Mutations in an antibody Fv designed against KlcA

The starting design is an antibody Fv modeled against helices and adjoining loops of the antirestriction protein KlcA from Escherichia coli. All structures and binding effects described here are computed, and none has been tested experimentally.

Target sequence: MNTQDQPVTASLVAEAQRLDFLPTYFGPRLMMRGEALVYAWLRRLCERYNGAYWHYYTLSDGGFYLAPDLAERLEIEVDGNGFRGELSADAAGIVATLFALGQLAAEIAGTDAADALIDRYHFLRGFAAGHPEAAAIYRAID

Starting design: VH: QVQLVQSGAEVKKPGASVKVSCKASGYTFTNHAIHWVRQAPGQGLEWMGYIFPYSGRAKYNEKFKGKATMTSDTSASTAYMELSSLRSDDTAVYYCARAQHFLSGFRYWGQGTTVTVSS VL: DIVMTQSPSTLSASVGDRVTITCKASQSISNYLAWYQQKPGKAPKLLISDASRLKSGVPSRFSGSGSGTEFTLTISSLQPDDFATYFCQQTYKFPFTFGQGTKLEIK

A model of the two together, with the target as the first chain:
Amino acid sequence: MNTQDQPVTASLVAEAQRLDFLPTYFGPRLMMRGEALVYAWLRRLCERYNGAYWHYYTLSDGGFYLAPDLAERLEIEVDGNGFRGELSADAAGIVATLFALGQLAAEIAGTDAADALIDRYHFLRGFAAGHPEAAAIYRAID
Amino acid sequence: QVQLVQSGAEVKKPGASVKVSCKASGYTFTNHAIHWVRQAPGQGLEWMGYIFPYSGRAKYNEKFKGKATMTSDTSASTAYMELSSLRSDDTAVYYCARAQHFLSGFRYWGQGTTVTVSS
Amino acid sequence: DIVMTQSPSTLSASVGDRVTITCKASQSISNYLAWYQQKPGKAPKLLISDASRLKSGVPSRFSGSGSGTEFTLTISSLQPDDFATYFCQQTYKFPFTFGQGTKLEIK
Repeated sequence: MNTQDQPVTASLVAEAQRLDFLPTYFGPRLMMRGEALVYAWLRRLCERYNGAYWHYYTLSDGGFYLAPDLAERLEIEVDGNGFRGELSADAAGIVATLFALGQLAAEIAGTDAADALIDRYHFLRGFAAGHPEAAAIYRAID
Repeated sequence: QVQLVQSGAEVKKPGASVKVSCKASGYTFTNHAIHWVRQAPGQGLEWMGYIFPYSGRAKYNEKFKGKATMTSDTSASTAYMELSSLRSDDTAVYYCARAQHFLSGFRYWGQGTTVTVSS
Repeated sequence: DIVMTQSPSTLSASVGDRVTITCKASQSISNYLAWYQQKPGKAPKLLISDASRLKSGVPSRFSGSGSGTEFTLTISSLQPDDFATYFCQQTYKFPFTFGQGTKLEIK
């Protein structure tokens, strides 16, 4: 029986496991660039964002994302598609991570590492479809 | 406003080469790939590849490796596609296009550049 | 490569008709499917992304559905401006591939 119909779940990475997260998901050669891209995308998307502690999340299907530890909703503005709206910090993190994964995979086009990032992108986009803020996430990346 | 403006039509003889330009505006040029799409007369659309301006790396459809070369000039916000060793079956309209995000449809298109190869 | 097969290749219809164009992928592409409209001498125009996500400025009579391997574009009440060629495109993996097109003609 194929159980891929079950909802993908997100798990917060515990403090003890944080050091392994970025090298596992971005790879040791790309982890600094990958992390920097996630933060840079949130800065581009949210004018008032001024730094935060970031949570790491693993997805039950093999995806991942980062999200800032902020209680307030974030005003997100996306260049080009005209999206302006509020997202939770969790949803904003998903959006920033999707943009970062896409950009990084394109930057390293033609490598095995790019293929791995494409897989992570597919997993996260699938998770986003079941998220409570899915409509806003999909409009932001549209 | 995102805009992609392409260079004008070209008429070439077999064996020549042609370089089509695509000038981008309205967004941060280095943040997005520029894709190239071919449409031969009376035919459908065919993805040729993309250039990512930040890294200068390109991904090619295998069909066009050795035929097409994709480059960019970040100081001019311009992508280029060069076709070498032109044959009559390279006659087509060539479009540049940009998606909103990675692995999505092409929201923005250039007006197209007609390349005609005839003896 | 993922092969995208559209049907029909040509569709004749009258203003006011409900029309449906189908697109089949040779393997699952989840919802990574776009629909385009193209009029003669013009670049394609993106109508729908992610199989069902209608683009802003596109009339609500257009809709898309499907996931996995089979997808449809529906025009609920055909208007004169809708006579064009329609293409589907998968964006799941490289190389991106288009369907061969469906020409929608006035009856």

Numbering is sequential along each chain. Antibody residues carry the prefix VH or VL, and unprefixed residues belong to KlcA.

In CDR-H3, VH H101 lies against F99, Y121 and I141, and VH F102 against G102, A105, A106 and I118. VH Q100, VH R107 and VH Y108 meet the D79–N81 loop. CDR-H2 covers A106–A109, while the light chain engages H122, R125, Y138 and the terminal D142. This design is the first lead, and each round is made from and compared with the current lead.

Round 1. The VH N31D variant is predicted to bind KlcA about as well as the starting design. In CDR-H1, the asparagine only grazes W41, R44 and Q103, whereas the aspartate rests on W41 and forms a salt bridge with R44. VH Q100 and VH H101 each lose a hydrogen bond to the target backbone, which may offset the gain. The mutation is not kept.

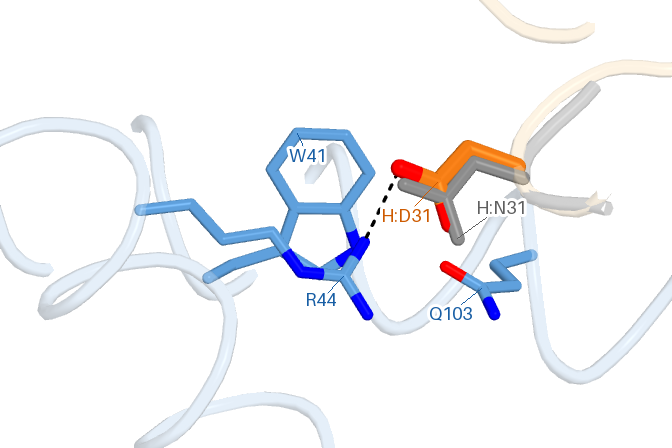
VH N31D near W41, R44 and Q103, with the old side chain in gray, the new one in orange and target residues in blue. Here and below, any dashes link polar atoms that lie close in one sampled model; the description keeps to bonds found in a majority of the models.

Round 2. For VH T28Y, the prediction is that binding holds steady. Neither threonine nor tyrosine makes a lasting target contact from this CDR-H1 position, so the added ring appears to have nothing to bury itself against. The starting design remains the lead.

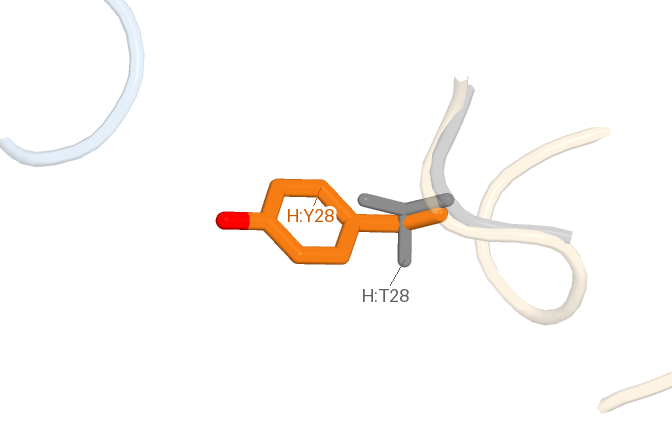
VH T28Y, with no target residue near enough to be drawn.

Round 3. Slightly tighter binding is computed for VH Y108S + VL K55Q. In CDR-H3, serine gives up the tyrosine's packing on G80 and its hydrogen bond to that residue's backbone. In CDR-L2, glutamine replaces a salt bridge to D142 with a hydrogen bond. VH N31 gains contact with W41, but these changes do not readily explain the improvement, and neither mutation can be credited alone. Both are carried forward.

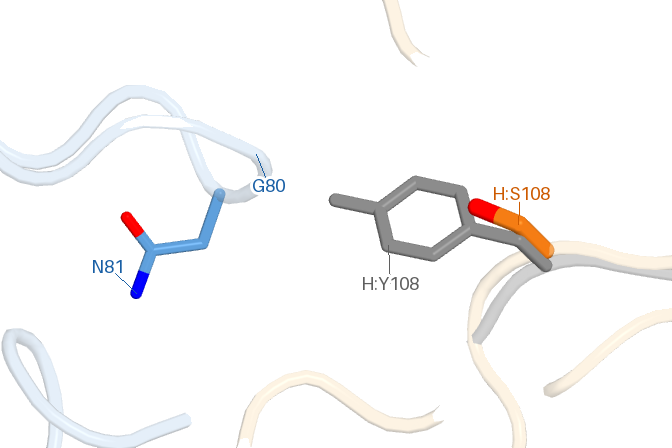
VH Y108S beside G80 and N81.

Round 4. Given VH R107T, the variant is expected to fall short of the current lead in binding, though with some doubt. This CDR-H3 arginine lies against N81 and pairs with D142, while threonine holds no steady contact. A short, neutral side chain seems unable to replace the reach and charge that suit the acidic terminus. Arginine stays.

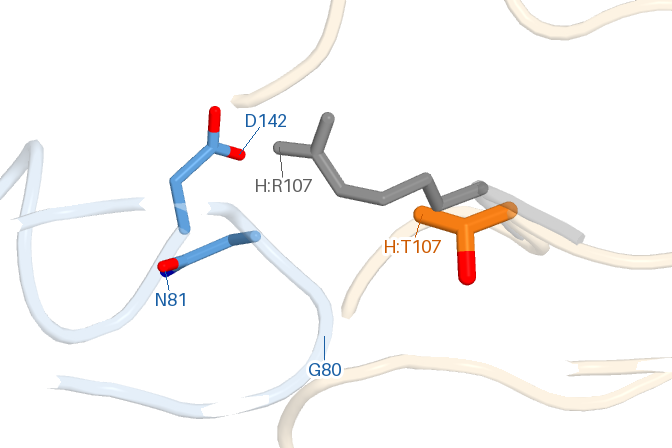
VH R107T with G80, N81 and D142.

Round 5. The VH R57K variant is predicted to bind KlcA worse. In CDR-H2, arginine contacts I108 and A109 and hydrogen-bonds to the A109 backbone, whereas lysine merely brushes E107. VH Y50 also loses its contacts with A106 and A109, and VH S55 its bond to E107. Positive charge alone appears insufficient, perhaps because lysine lacks arginine's broad set of hydrogen-bond donors. The lead is unchanged.

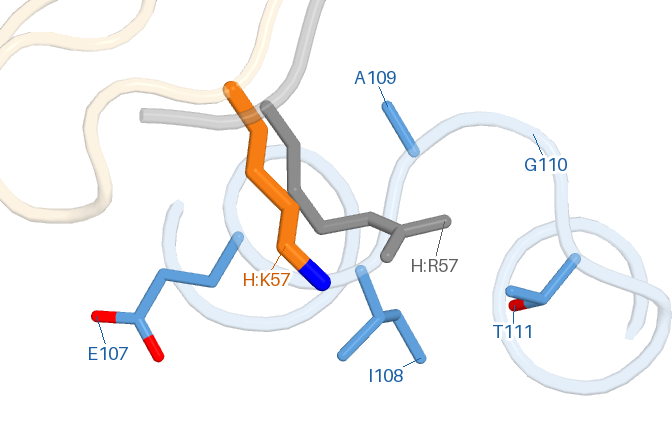
VH R57K alongside target residues E107 to T111.

Round 6. The modeled result for VH Q100N + VL Y92S is that binding stays about level. The shorter CDR-H3 amide moves its hydrogen bonds from the backbones of D79 and N81 to those of G80 and D142. In CDR-L3, serine loses the ring's packing on H122 but keeps the bond made through its own backbone. VH R57 also lets go of A109. The pair seems tolerated but is not adopted.

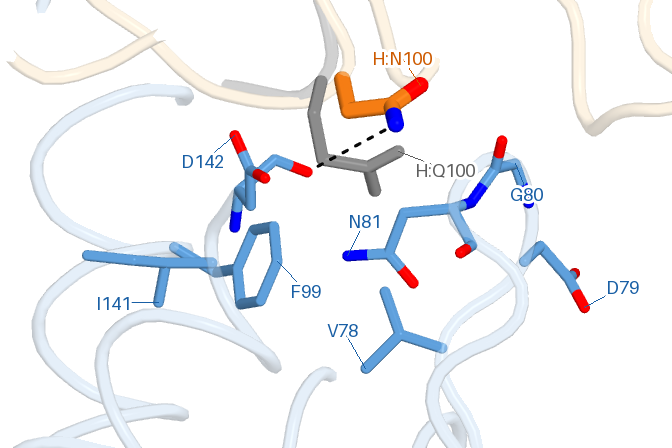
VH Q100N among V78–N81, F99, I141 and D142.

Round 7. Tighter binding is computed for VL R53L. Arginine and leucine both lie against Y138 and D142 from this CDR-L2 position, so the partners stay the same while the chemistry changes. Leucine plausibly offers the Y138 ring a better nonpolar surface and removes a positive charge from the neighborhood of R139. This variant becomes the current lead.

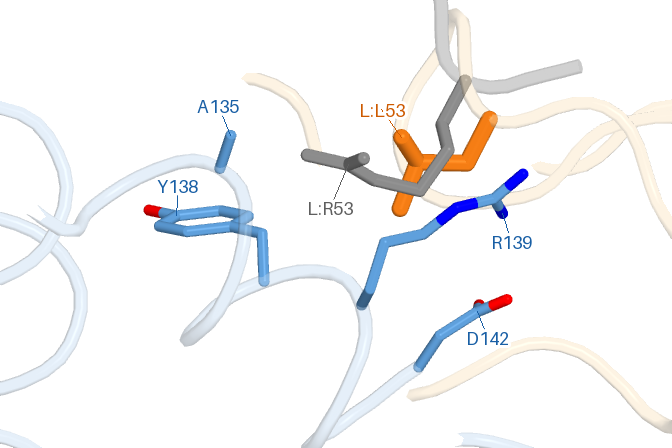
VL R53L with A135, Y138, R139 and D142.

Round 8. With VH S55K, the variant is expected to roughly equal the current lead in binding. The CDR-H2 serine touches E107 and hydrogen-bonds to its backbone, while lysine finds no stable partner despite the nearby acid. VH R57 shifts its hydrogen bond from the A109 backbone to that of E107, which may compensate. Serine is retained.

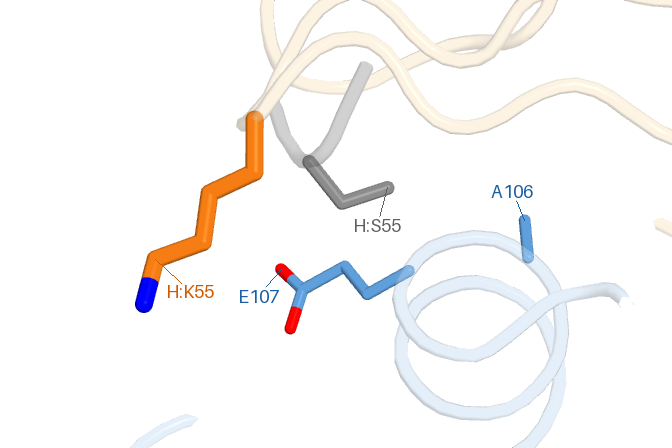
VH S55K next to A106 and E107.

Round 9. The VH Y50E variant binds KlcA worse in the model. The CDR-H2 tyrosine covers A106 and A109, and glutamate maintains neither contact. Two alanines offer a small nonpolar patch that probably suits a ring much better than a carboxylate. The bond from VH S55 to E107 also disappears, and the mutation is dropped.

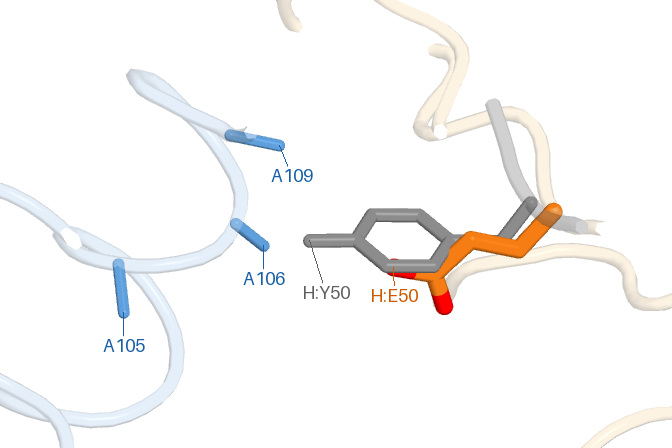
VH Y50E with A105, A106 and A109.

Round 10. For VH R57N, the prediction is little change in binding. Asparagine gives up arginine's contacts with I108 and A109 but hydrogen-bonds to the E107 backbone, as VH S55 loses its own bond there. Set beside the lysine result, this suggests that bonding to the target backbone matters more here than charge. The lead keeps arginine.

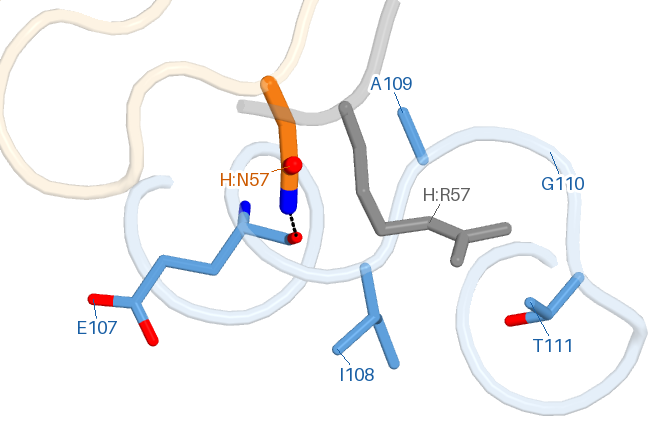
VH R57N beside the target's E107–T111 segment.

Round 11. Far weaker binding is computed for VH R57F. The ring touches A109 but cannot donate a hydrogen bond, and the I108 contact is lost. As with lysine, VH Y50 comes away from both A106 and A109, whereas asparagine preserves its contact with A106. A bulky nonpolar group may therefore both remove a polar anchor and unsettle neighboring packing. The variant is set aside.

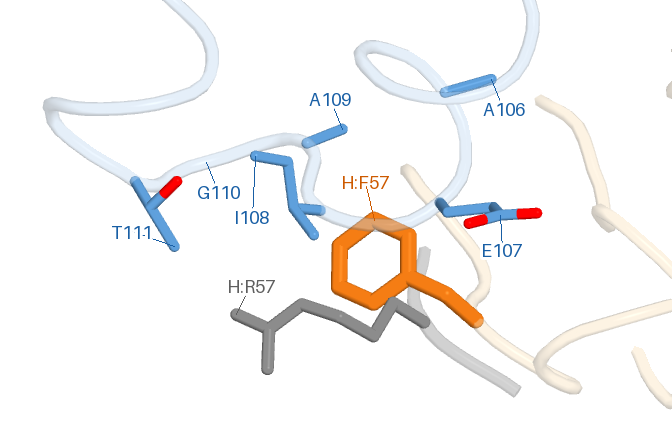
VH R57F with target residues A106 to T111.

Round 12. Given VH F52K, binding is expected to fall far short of the current lead's. The CDR-H2 phenylalanine lies across Q103, A106 and E107 on a target helix. The lysine variant cannot be placed reliably on KlcA, so its contacts are unknown. A flexible, charged chain is presumably a poor substitute for that flat surface, and phenylalanine stays.

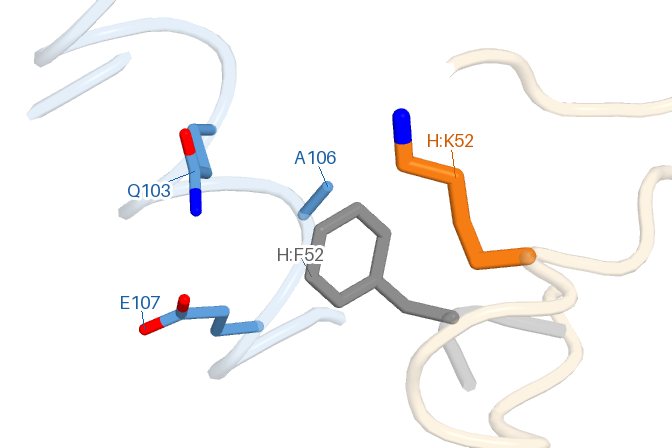
VH F52K with Q103, A106 and E107.

Round 13. The VH A58T + VL L53R variant is predicted to bind worse. In CDR-H2, alanine and threonine alike scarcely reach A109. The restored VL arginine contacts Y138 and D142, as leucine does, but also brings its charge close to R139. Repulsion is a likely cause, since round 7 isolates the opposite exchange, although a contribution from VH A58T cannot be excluded. Neither mutation is kept.

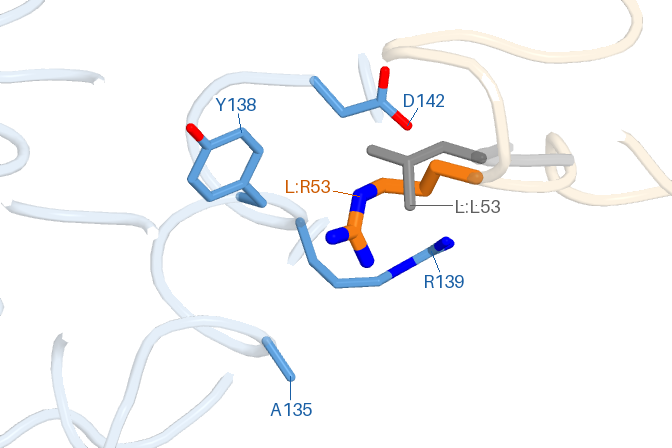
VL L53R near A135, Y138, R139 and D142.

Round 14. For VH F102H, modeled binding holds about steady. Histidine keeps this CDR-H3 position against G102 and A106 but loses A105, I118 and the main-chain bond to Y121. New contacts elsewhere, including VH Q100 with F99 and VH N31 with R44, may make up for the smaller, more polar ring. The lead is unchanged.

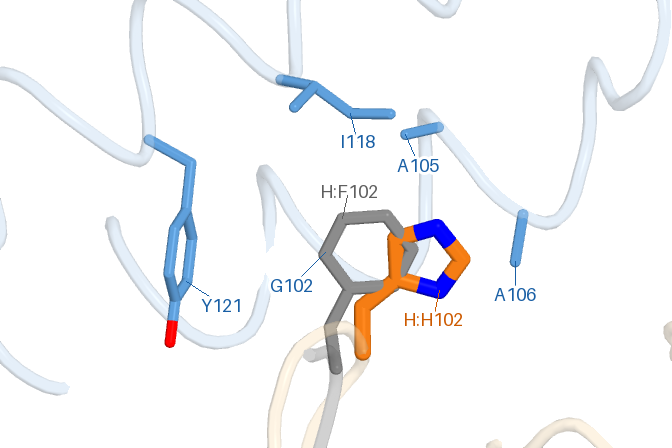
VH F102H among G102, A105, A106, I118 and Y121.

Round 15. Tighter binding is computed for VH H101M. In the current lead, this CDR-H3 histidine contacts F99, I141 and D142. Methionine keeps F99 and I141, leaves D142 and adds L98 and Y121. Its flexible, nonpolar side chain probably fits this largely hydrophobic pocket better than a polar ring does. The mutation is carried forward.

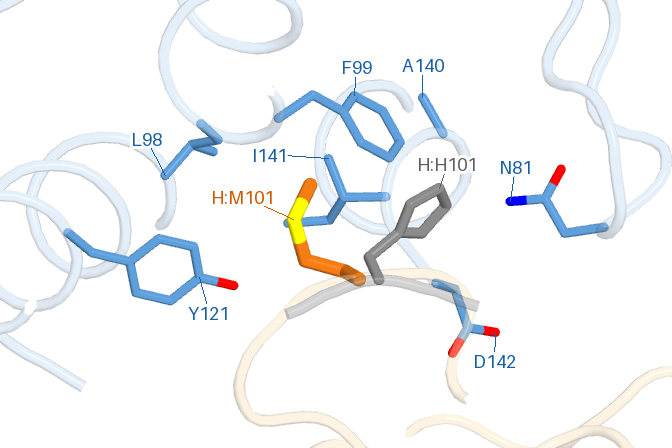
VH H101M with nearby L98, F99, Y121, I141 and D142.

The best design overall is VH H101M + VH Y108S + VL R53L + VL K55Q. It is predicted to bind far better than the starting design, and its interface is modeled with confidence.

Final design: VH: QVQLVQSGAEVKKPGASVKVSCKASGYTFTNHAIHWVRQAPGQGLEWMGYIFPYSGRAKYNEKFKGKATMTSDTSASTAYMELSSLRSDDTAVYYCARAQMFLSGFRSWGQGTTVTVSS VL: DIVMTQSPSTLSASVGDRVTITCKASQSISNYLAWYQQKPGKAPKLLISDASLLQSGVPSRFSGSGSGTEFTLTISSLQPDDFATYFCQQTYKFPFTFGQGTKLEIK

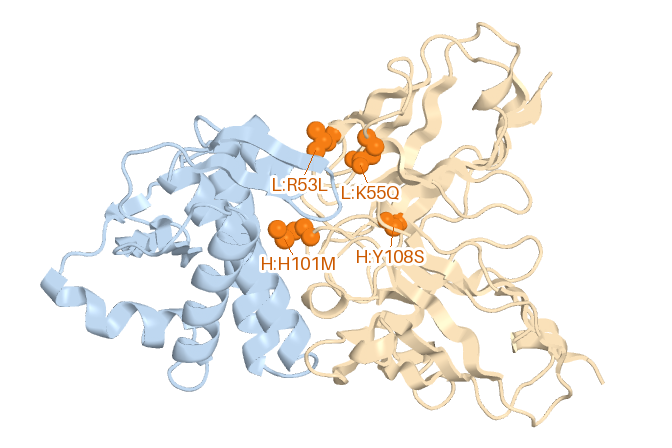
The final complex, with KlcA in pale blue, the Fv in pale orange and the mutated side chains as orange spheres.

Against KlcA, the predictions favor a nonpolar center supplied by CDR-H3: methionine at VH 101 for the pocket of L98, F99, Y121 and I141, and a ring at VH 102, where phenylalanine and histidine fare similarly. In CDR-H2, they favor aromatic residues at VH 50 and VH 52 over the surface around A106, and a side chain at VH 57 that bonds to the target backbone, either arginine or asparagine.

Around the D79–N81 loop and the target's C-terminus, they favor leucine at VL 53 and probably arginine at VH 107, with either amide apparently tolerated at VH 100. Serine at VH 108 and glutamine at VL 55 give a slight predicted benefit as a pair. The substitutions to avoid are charged replacements for the rings at VH 50 and VH 52, lysine or especially phenylalanine at VH 57, and a positive charge at VL 53 beside R139.